The starting design is an antibody Fv that sits on the loops and neighbouring helices of a Bacteroidota thiol-disulfide isomerase.

Target: MKVLLIALSCLWTFTTPVWETDFEKARQTAVNNHHLILLNFSGSDWCGPCIRLKNEFFNNTAFLTFADQQLVLLNADFPRSKKNQLSKEQQKRNDSLADKYNPEGHFPYTLLLDENGKVLKTWEGIPNTTPEGFVDQLKNTFHATGK

Starting design: VH: EVQLVESGGGLIQPGGSLRLSCVVSGFKLDHWMESWIRQAPGKGLEWVSVIMDWHVPFYADSVKGRFTISRDSSQNTLYLQMNSLRAEDTAVYYCARWLLWNHAWGQGTLVTVSS VL: DIQMTQSPSPLSASVGDRVTITCQASQDGAFYLNWYQQKPGKAPKLLIHDAAEMSAGVPSRFSGSGSGTDFTFTISSLQPEDIATYYCQQHLFPARTFGGGTKVEIK

A model of the two together, with the target as the first chain:
Amino acid sequence: MKVLLIALSCLWTFTTPVWETDFEKARQTAVNNHHLILLNFSGSDWCGPCIRLKNEFFNNTAFLTFADQQLVLLNADFPRSKKNQLSKEQQKRNDSLADKYNPEGHFPYTLLLDENGKVLKTWEGIPNTTPEGFVDQLKNTFHATGK
Amino acid sequence: EVQLVESGGGLIQPGGSLRLSCVVSGFKLDHWMESWIRQAPGKGLEWVSVIMDWHVPFYADSVKGRFTISRDSSQNTLYLQMNSLRAEDTAVYYCARWLLWNHAWGQGTLVTVSS
Amino acid sequence: DIQMTQSPSPLSASVGDRVTITCQASQDGAFYLNWYQQKPGKAPKLLIHDAAEMSAGVPSRFSGSGSGTDFTFTISSLQPEDIATYYCQQHLFPARTFGGGTKVEIK
């Protein structure tokens, strides 16, 4: 009896939220699941605060739990090393997002969007709060949308 | 409006030292790449140094070991400490923020290294 | 350090001419190349980033292309206000090397 229950609990899959790279796919997923979109602009191979934001906030357990239930995660990366070079198609998609949502070139820059791409809230740099405080801000904005 | 204002240029003898300052207004020096670029009279642009977030510096080969880039975020100021100056260091020195498409340049400060 | 070879220098052309400037890098730099315009007594101005992406407010007569080691900057119809020196710059992290510049003059 005890061994079988332990074996069943070991079959639980832990899903890490996948960061999308295509706005139209992210928007369709957000509509279908009644989620909001969290868009992050990053410099993955040169931006120290971008790496800290990922490690300290986006990998936080409270964030991952909320994101899995309520968010579509969308990443717009702008690497500067040859090894990390994006395809021309992906670079153009990221450029188009930046033209609309990050024209002044802040890094990191994080936006909470509704399923139509309307900006609900923004964060420049690392949020001036704890990771749990950041999740509270996401929850408060989510509740304000009536979702 | 974003502005960068260089100062500290002047006339110095070879082997001397000089510290340039770049005071920034219109944004905070917290999360930006800041650079020093120089232009000798009648010559082209030459990259000198860049400082990344986390105060990680990079230098052109021509100035490694002699120049030190730093910043003070509380004073919104970028610095270039120049030691062991040579005649070929004579140039207008610009500070610049260039973060992908987010660029701003100062008007420059002249450094003359001459006996 | 990466070397950037820019040509021609100088360049003379008439108003309305198509102007082409080339830049060759000593190492493959992907798309990470910028083009600048510098007028006398002024700081440089970014025109094109990442080989082909226009900066805000830059006239459509300016364009860029290329990748790897060979890059081209074009003015489709030279205007009097385009008299300046133009620089390419490698933007492959951490490299920041400029080309030697091309002074564009009116005939």

Numbering is sequential along each chain. Heavy-chain L99, L100 and W101 cover the target's aromatic W46, F78 and F107, while light-chain Y32, D50 and F93 surround target R80. All structures and binding effects are computed predictions, with no experimental measurements behind them.

## Variant 1

Problem: What happens with heavy-chain W to R at position 101, plus light-chain F to Y at 31 and H to D at 91?

Solution: Predicted affinity rises, making this the parent. Heavy-chain R101 trades aromatic packing for salt bridges with target D95 and D99. Light-chain D91 pairs with target R80, and light-chain Y31 hydrogen-bonds to the target's L86 backbone. Charge matching probably helps, though no swap is isolated.

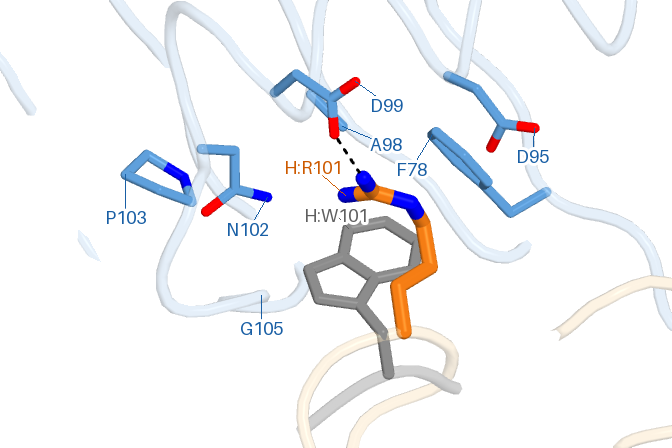
Heavy-chain W to R at position 101, old side chain gray and new orange, with target F78, D95 and D99 in blue. Throughout, dashed lines are the polar contacts of just the one model drawn; some don't hold up in repeat predictions, and the text doesn't count them.

## Variant 2

Problem: What about heavy-chain W to L at position 54 and L to G at 99, with light-chain L to W at 92?

Solution: The modelled interface deteriorates sharply, leaving no reliable pose. The heavy-chain swaps shrink side chains that touched target G48, P49 and G105, while the tryptophan may crowd target S81.

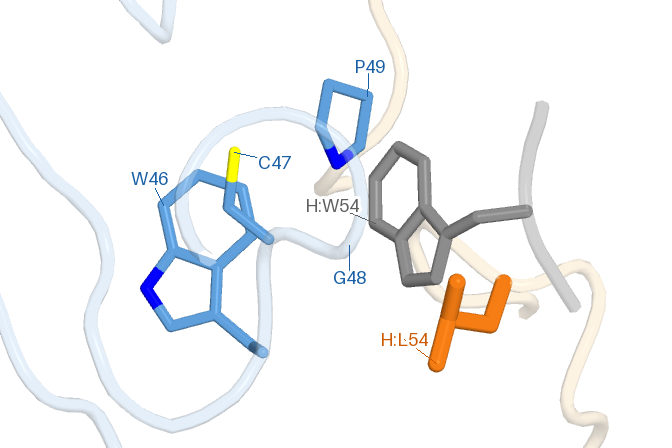
Heavy-chain W to L at position 54, near target G48 and P49.

## Variant 3

Problem: How does heavy-chain R to Q at position 101 fare with light-chain D to N at 50 and L to I at 92?

Solution: The combination is predicted to be very harmful, and its placement is uncertain. Neutral amides probably cannot replace the parent's salt bridges to target D95, D99 and R80.

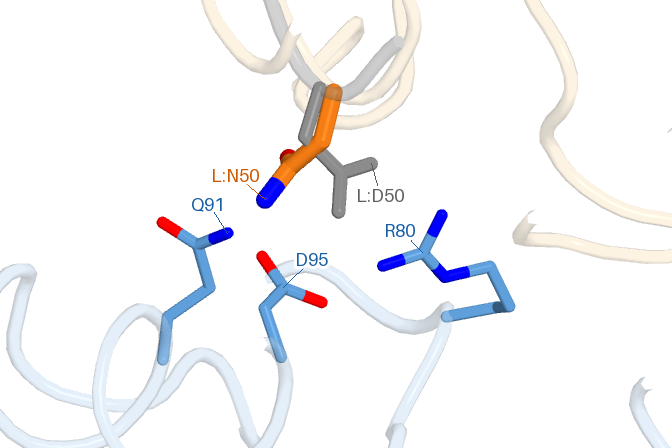
Light-chain D to N at position 50, overlaid on the parent's pose near target R80 and D95.

## Variant 4

Problem: What follows from heavy-chain W to F at position 32 and light-chain A to D at 52?

Solution: Predicted affinity increases, and both swaps carry forward. Where alanine made no lasting contact, light-chain D52 bridges to target K88 and K92, a plausible source of the gain. The smaller heavy-chain ring keeps target H106 but leaves G105.

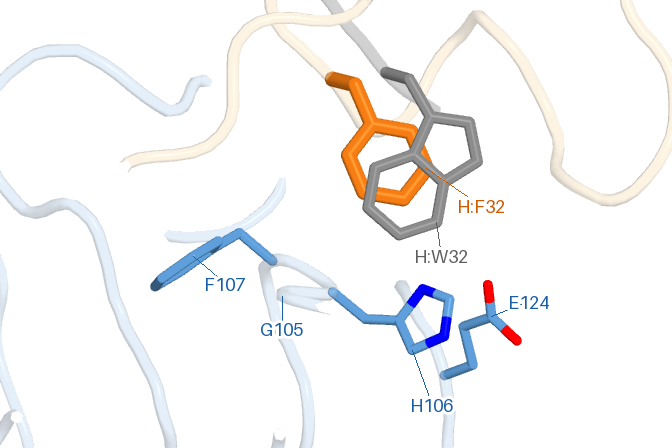
Heavy-chain W to F at position 32, beside target G105 and H106.

## Variant 5

Problem: What comes of heavy-chain D to S at position 30 and W to D at 54, with light-chain E to S at 53?

Solution: The modelled interface improves, giving a new parent. Light-chain S53 gives up a salt bridge to target K92 but hydrogen-bonds to Q91 and removes a negative charge near D95. That relief may outweigh losing the heavy-chain tryptophan's packing against target G48, P49 and R52.

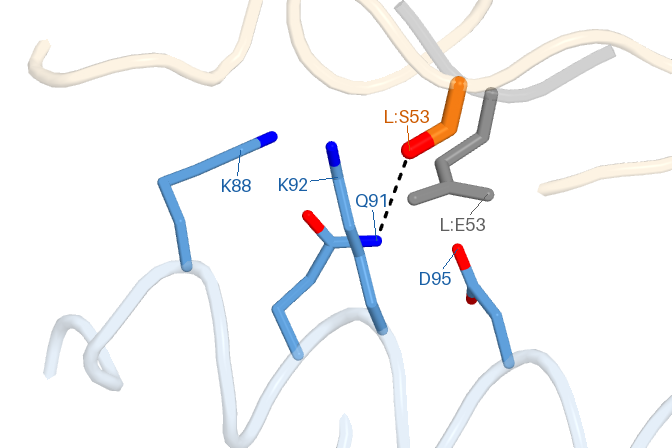
Light-chain E to S at position 53, near target Q91, K92 and D95.

## Variant 6

Problem: What if the light chain takes Y to W at position 32, H to N at 49 and D to Y at 91?

Solution: Predicted affinity falls steeply, with no dependable pose. The swaps remove the hydroxyl that bonded to the target's P79 and S81 backbone and an acid paired with R80. Larger rings may also fit poorly here.

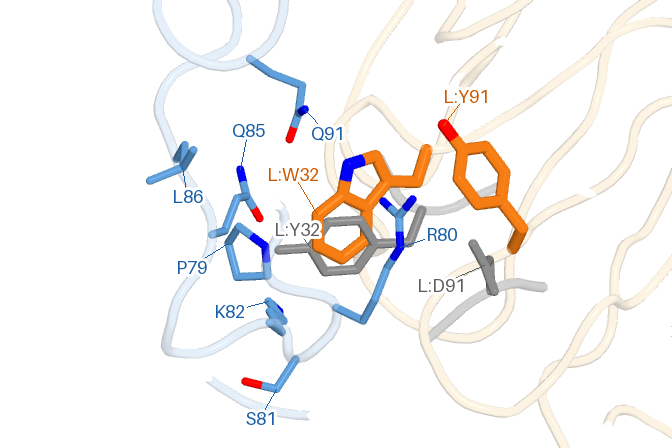
Light-chain Y to W at position 32 and D to Y at 91, around target P79, R80 and S81.

## Variant 7

Problem: How about heavy-chain R to K at position 101, with light-chain D to S at 50 and S to F at 53?

Solution: This is expected to hurt greatly. Lysine keeps the salt bridge to target D99 but loses D95, perhaps because it lacks arginine's broad charged tip. The light-chain swaps forfeit a salt bridge to target R80 and a hydrogen bond to Q91.

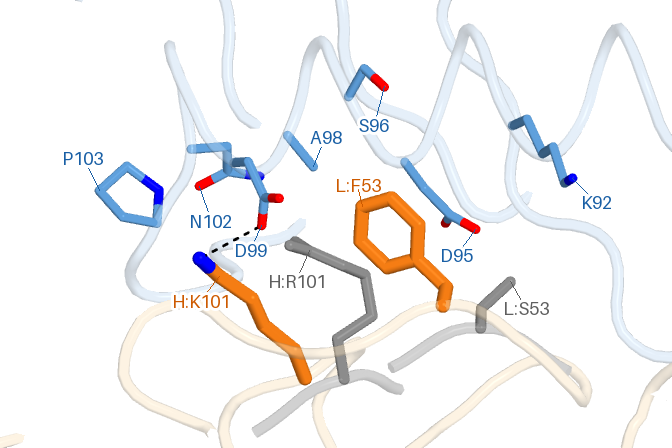
Heavy-chain R to K at position 101 and light-chain S to F at 53, near target D95 and D99.

## Variant 8

Problem: What do heavy-chain F to L at position 58, L to S at 99 and L to P at 100 do?

Solution: Together they are predicted to be helpful, and they join the parent. Heavy-chain P100 still covers target W46, F78 and F107 and may stiffen its loop. The serine meets target F107 instead of G105, while the new leucine makes no stable contact. Elsewhere, heavy-chain D54 gains a salt bridge to target R52, and heavy-chain H55 bonds to the target's W46 backbone.

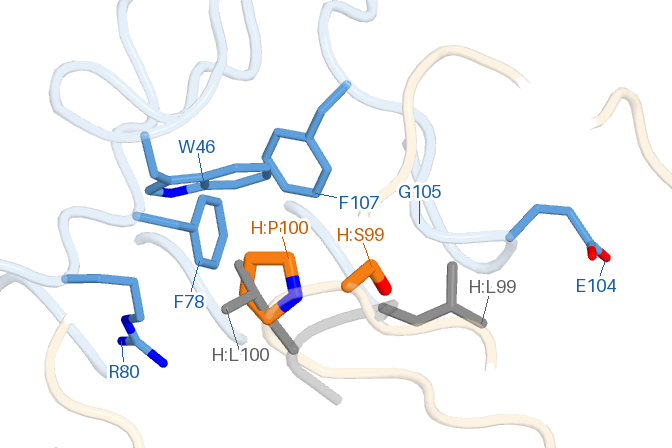
Heavy-chain L to P at position 100 and L to S at 99, beside target W46, F78 and F107.

## Variant 9

Problem: What results from light-chain Y to D at positions 31 and 32, plus D to P at 50?

Solution: Predicted affinity decreases greatly, and the pose moves. The short aspartates lose the tyrosines' packing and backbone bonds along target P79 to Q91, and proline cannot form a salt bridge with R80.

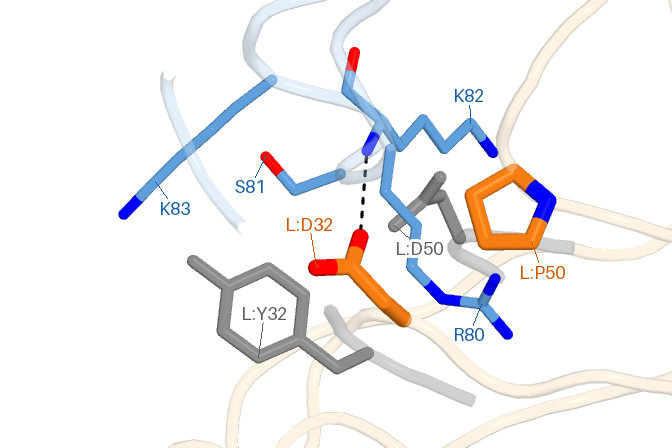
Light-chain Y to D at position 32 and D to P at 50, with the parent overlaid on the new pose near target R80 and K82.

## Variant 10

Problem: Where does heavy-chain R to F at position 101 lead, with light-chain Y to L at 32 and F to R at 93?

Solution: The modelled interface deteriorates badly and the binder repositions. Phenylalanine reaches target F78 and F107 but sacrifices the salt bridges to D95 and D99. The swapped light-chain residues lose their hydrogen bonds to the backbone of target P79 to S81.

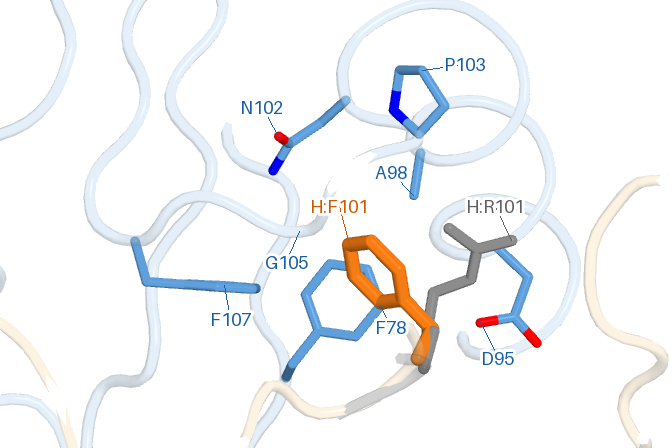
Heavy-chain R to F at position 101, among target F78, D95 and F107.

## Variant 11

Problem: What about heavy-chain L to V at position 29, F to Y at 32 and H to G at 55?

Solution: Predicted affinity falls. Tyrosine adds a hydrogen bond to target H106, but glycine loses histidine's hold on target W46, and the neighbouring salt bridge to R52 disappears. Those losses probably dominate, although the valine, which lacks a lasting contact, could act indirectly.

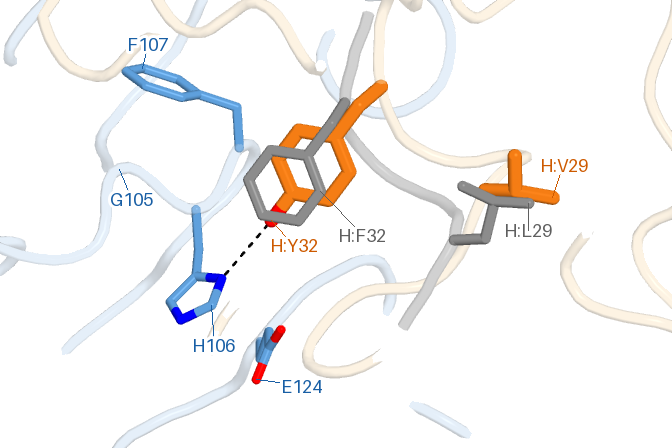
Heavy-chain F to Y at position 32 and L to V at 29, with target H106 and F107.

## Variant 12

Problem: How does heavy-chain F to K at position 32 combine with light-chain Y to R at 31 and D to N at 52?

Solution: The set is expected to hurt severely, and no trustworthy pose emerges. It removes the ring against target H106 and the acid paired with K88 and K92, lysines that may also repel the new arginine.

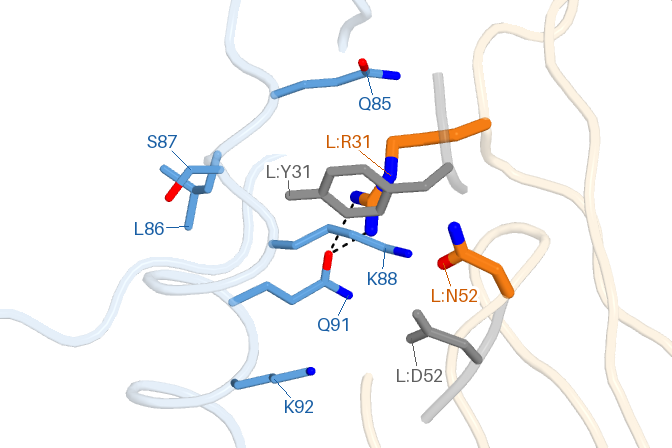
Light-chain Y to R at position 31 and D to N at 52, near target L86, K88 and K92.

## Variant 13

Problem: What is the effect of heavy-chain R to A at position 97 and light-chain F to L at 93?

Solution: The pair is predicted to be harmful. Alanine drops a hydrogen bond to the target's E104 backbone. Leucine still touches target W46 and R80, but the backbone bond to R80 is gone. Either loss could matter.

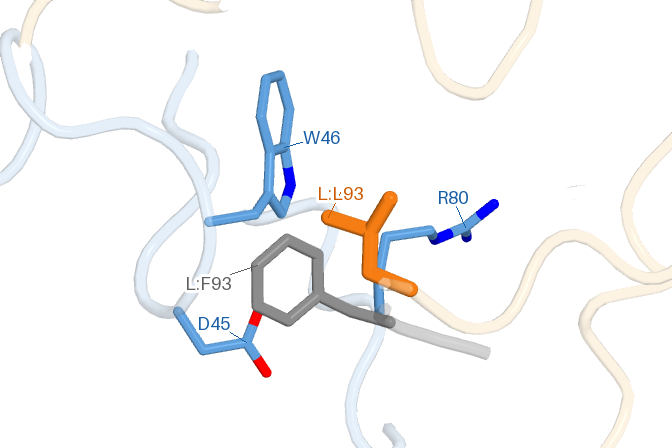
Light-chain F to L at position 93, beside target W46 and R80.

## Variant 14

Problem: What happens with heavy-chain P to G at position 100 and light-chain Y to H at 32?

Solution: Predicted affinity decreases sharply, and the binder cannot be placed reliably. Glycine removes the ring that lay against target W46, F78 and F107, and histidine may be too short for tyrosine's bonds to target P79 and S81.

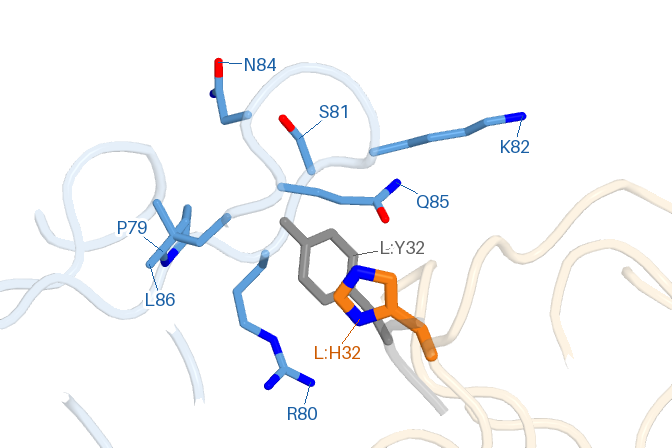
Light-chain Y to H at position 32, near target P79, R80 and S81.

## Variant 15

Problem: What comes of heavy-chain M to D at position 52, with light-chain Y to R at 32 and F to E at 93?

Solution: The modelled interface deteriorates greatly. Light-chain R32 bonds to the backbone of target R80 but brings like charges together, and light-chain E93 loses the ring's packing against target W46 and R80. The heavy-chain methionine only grazed target W46, so contacts say little about that swap.

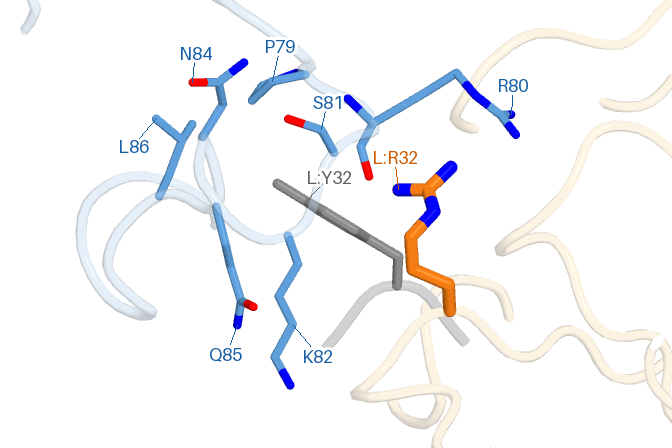
Light-chain Y to R at position 32, beside target R80 and S81.

## What this target wants

The best design is variant 8, which also carries the swaps of variants 1, 4 and 5. Its modelled interface is far better than the starting one and is confidently placed.

Final design: VH: EVQLVESGGGLIQPGGSLRLSCVVSGFKLSHFMESWIRQAPGKGLEWVSVIMDDHVPLYADSVKGRFTISRDSSQNTLYLQMNSLRAEDTAVYYCARWSPRNHAWGQGTLVTVSS VL: DIQMTQSPSPLSASVGDRVTITCQASQDGAYYLNWYQQKPGKAPKLLIHDADSMSAGVPSRFSGSGSGTDFTFTISSLQPEDIATYYCQQDLFPARTFGGGTKVEIK

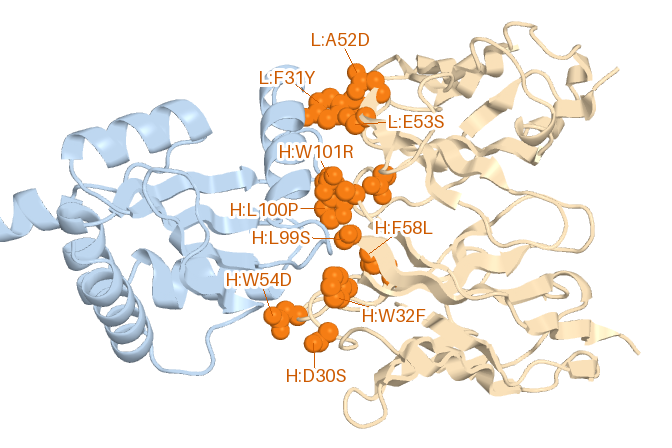
The final complex, target pale blue and binder pale orange, with side chains that differ from the start as orange spheres.

The predictions favor matched charges: arginine at heavy-chain 101 for target D95 and D99, and aspartates at light-chain 50 and 91 for target R80, at light-chain 52 for target K88 and K92, and at heavy-chain 54 for target R52. A small, neutral serine suits light-chain 53, near target D95.

They also favor tyrosines at light-chain 31 and 32, which pack while bonding to the target's backbone, and phenylalanine at light-chain 93. Heavy-chain F32, H55, S99 and P100 cover the target's aromatic residues, and heavy-chain R97 holds the backbone of target E104.

Because swaps come in groups, these preferences are inferences. The predictions argue against neutralizing the favored charges, replacing light-chain Y32 or F93, putting glycine at heavy-chain contact positions, or adding positive charge beside target R80 and K88.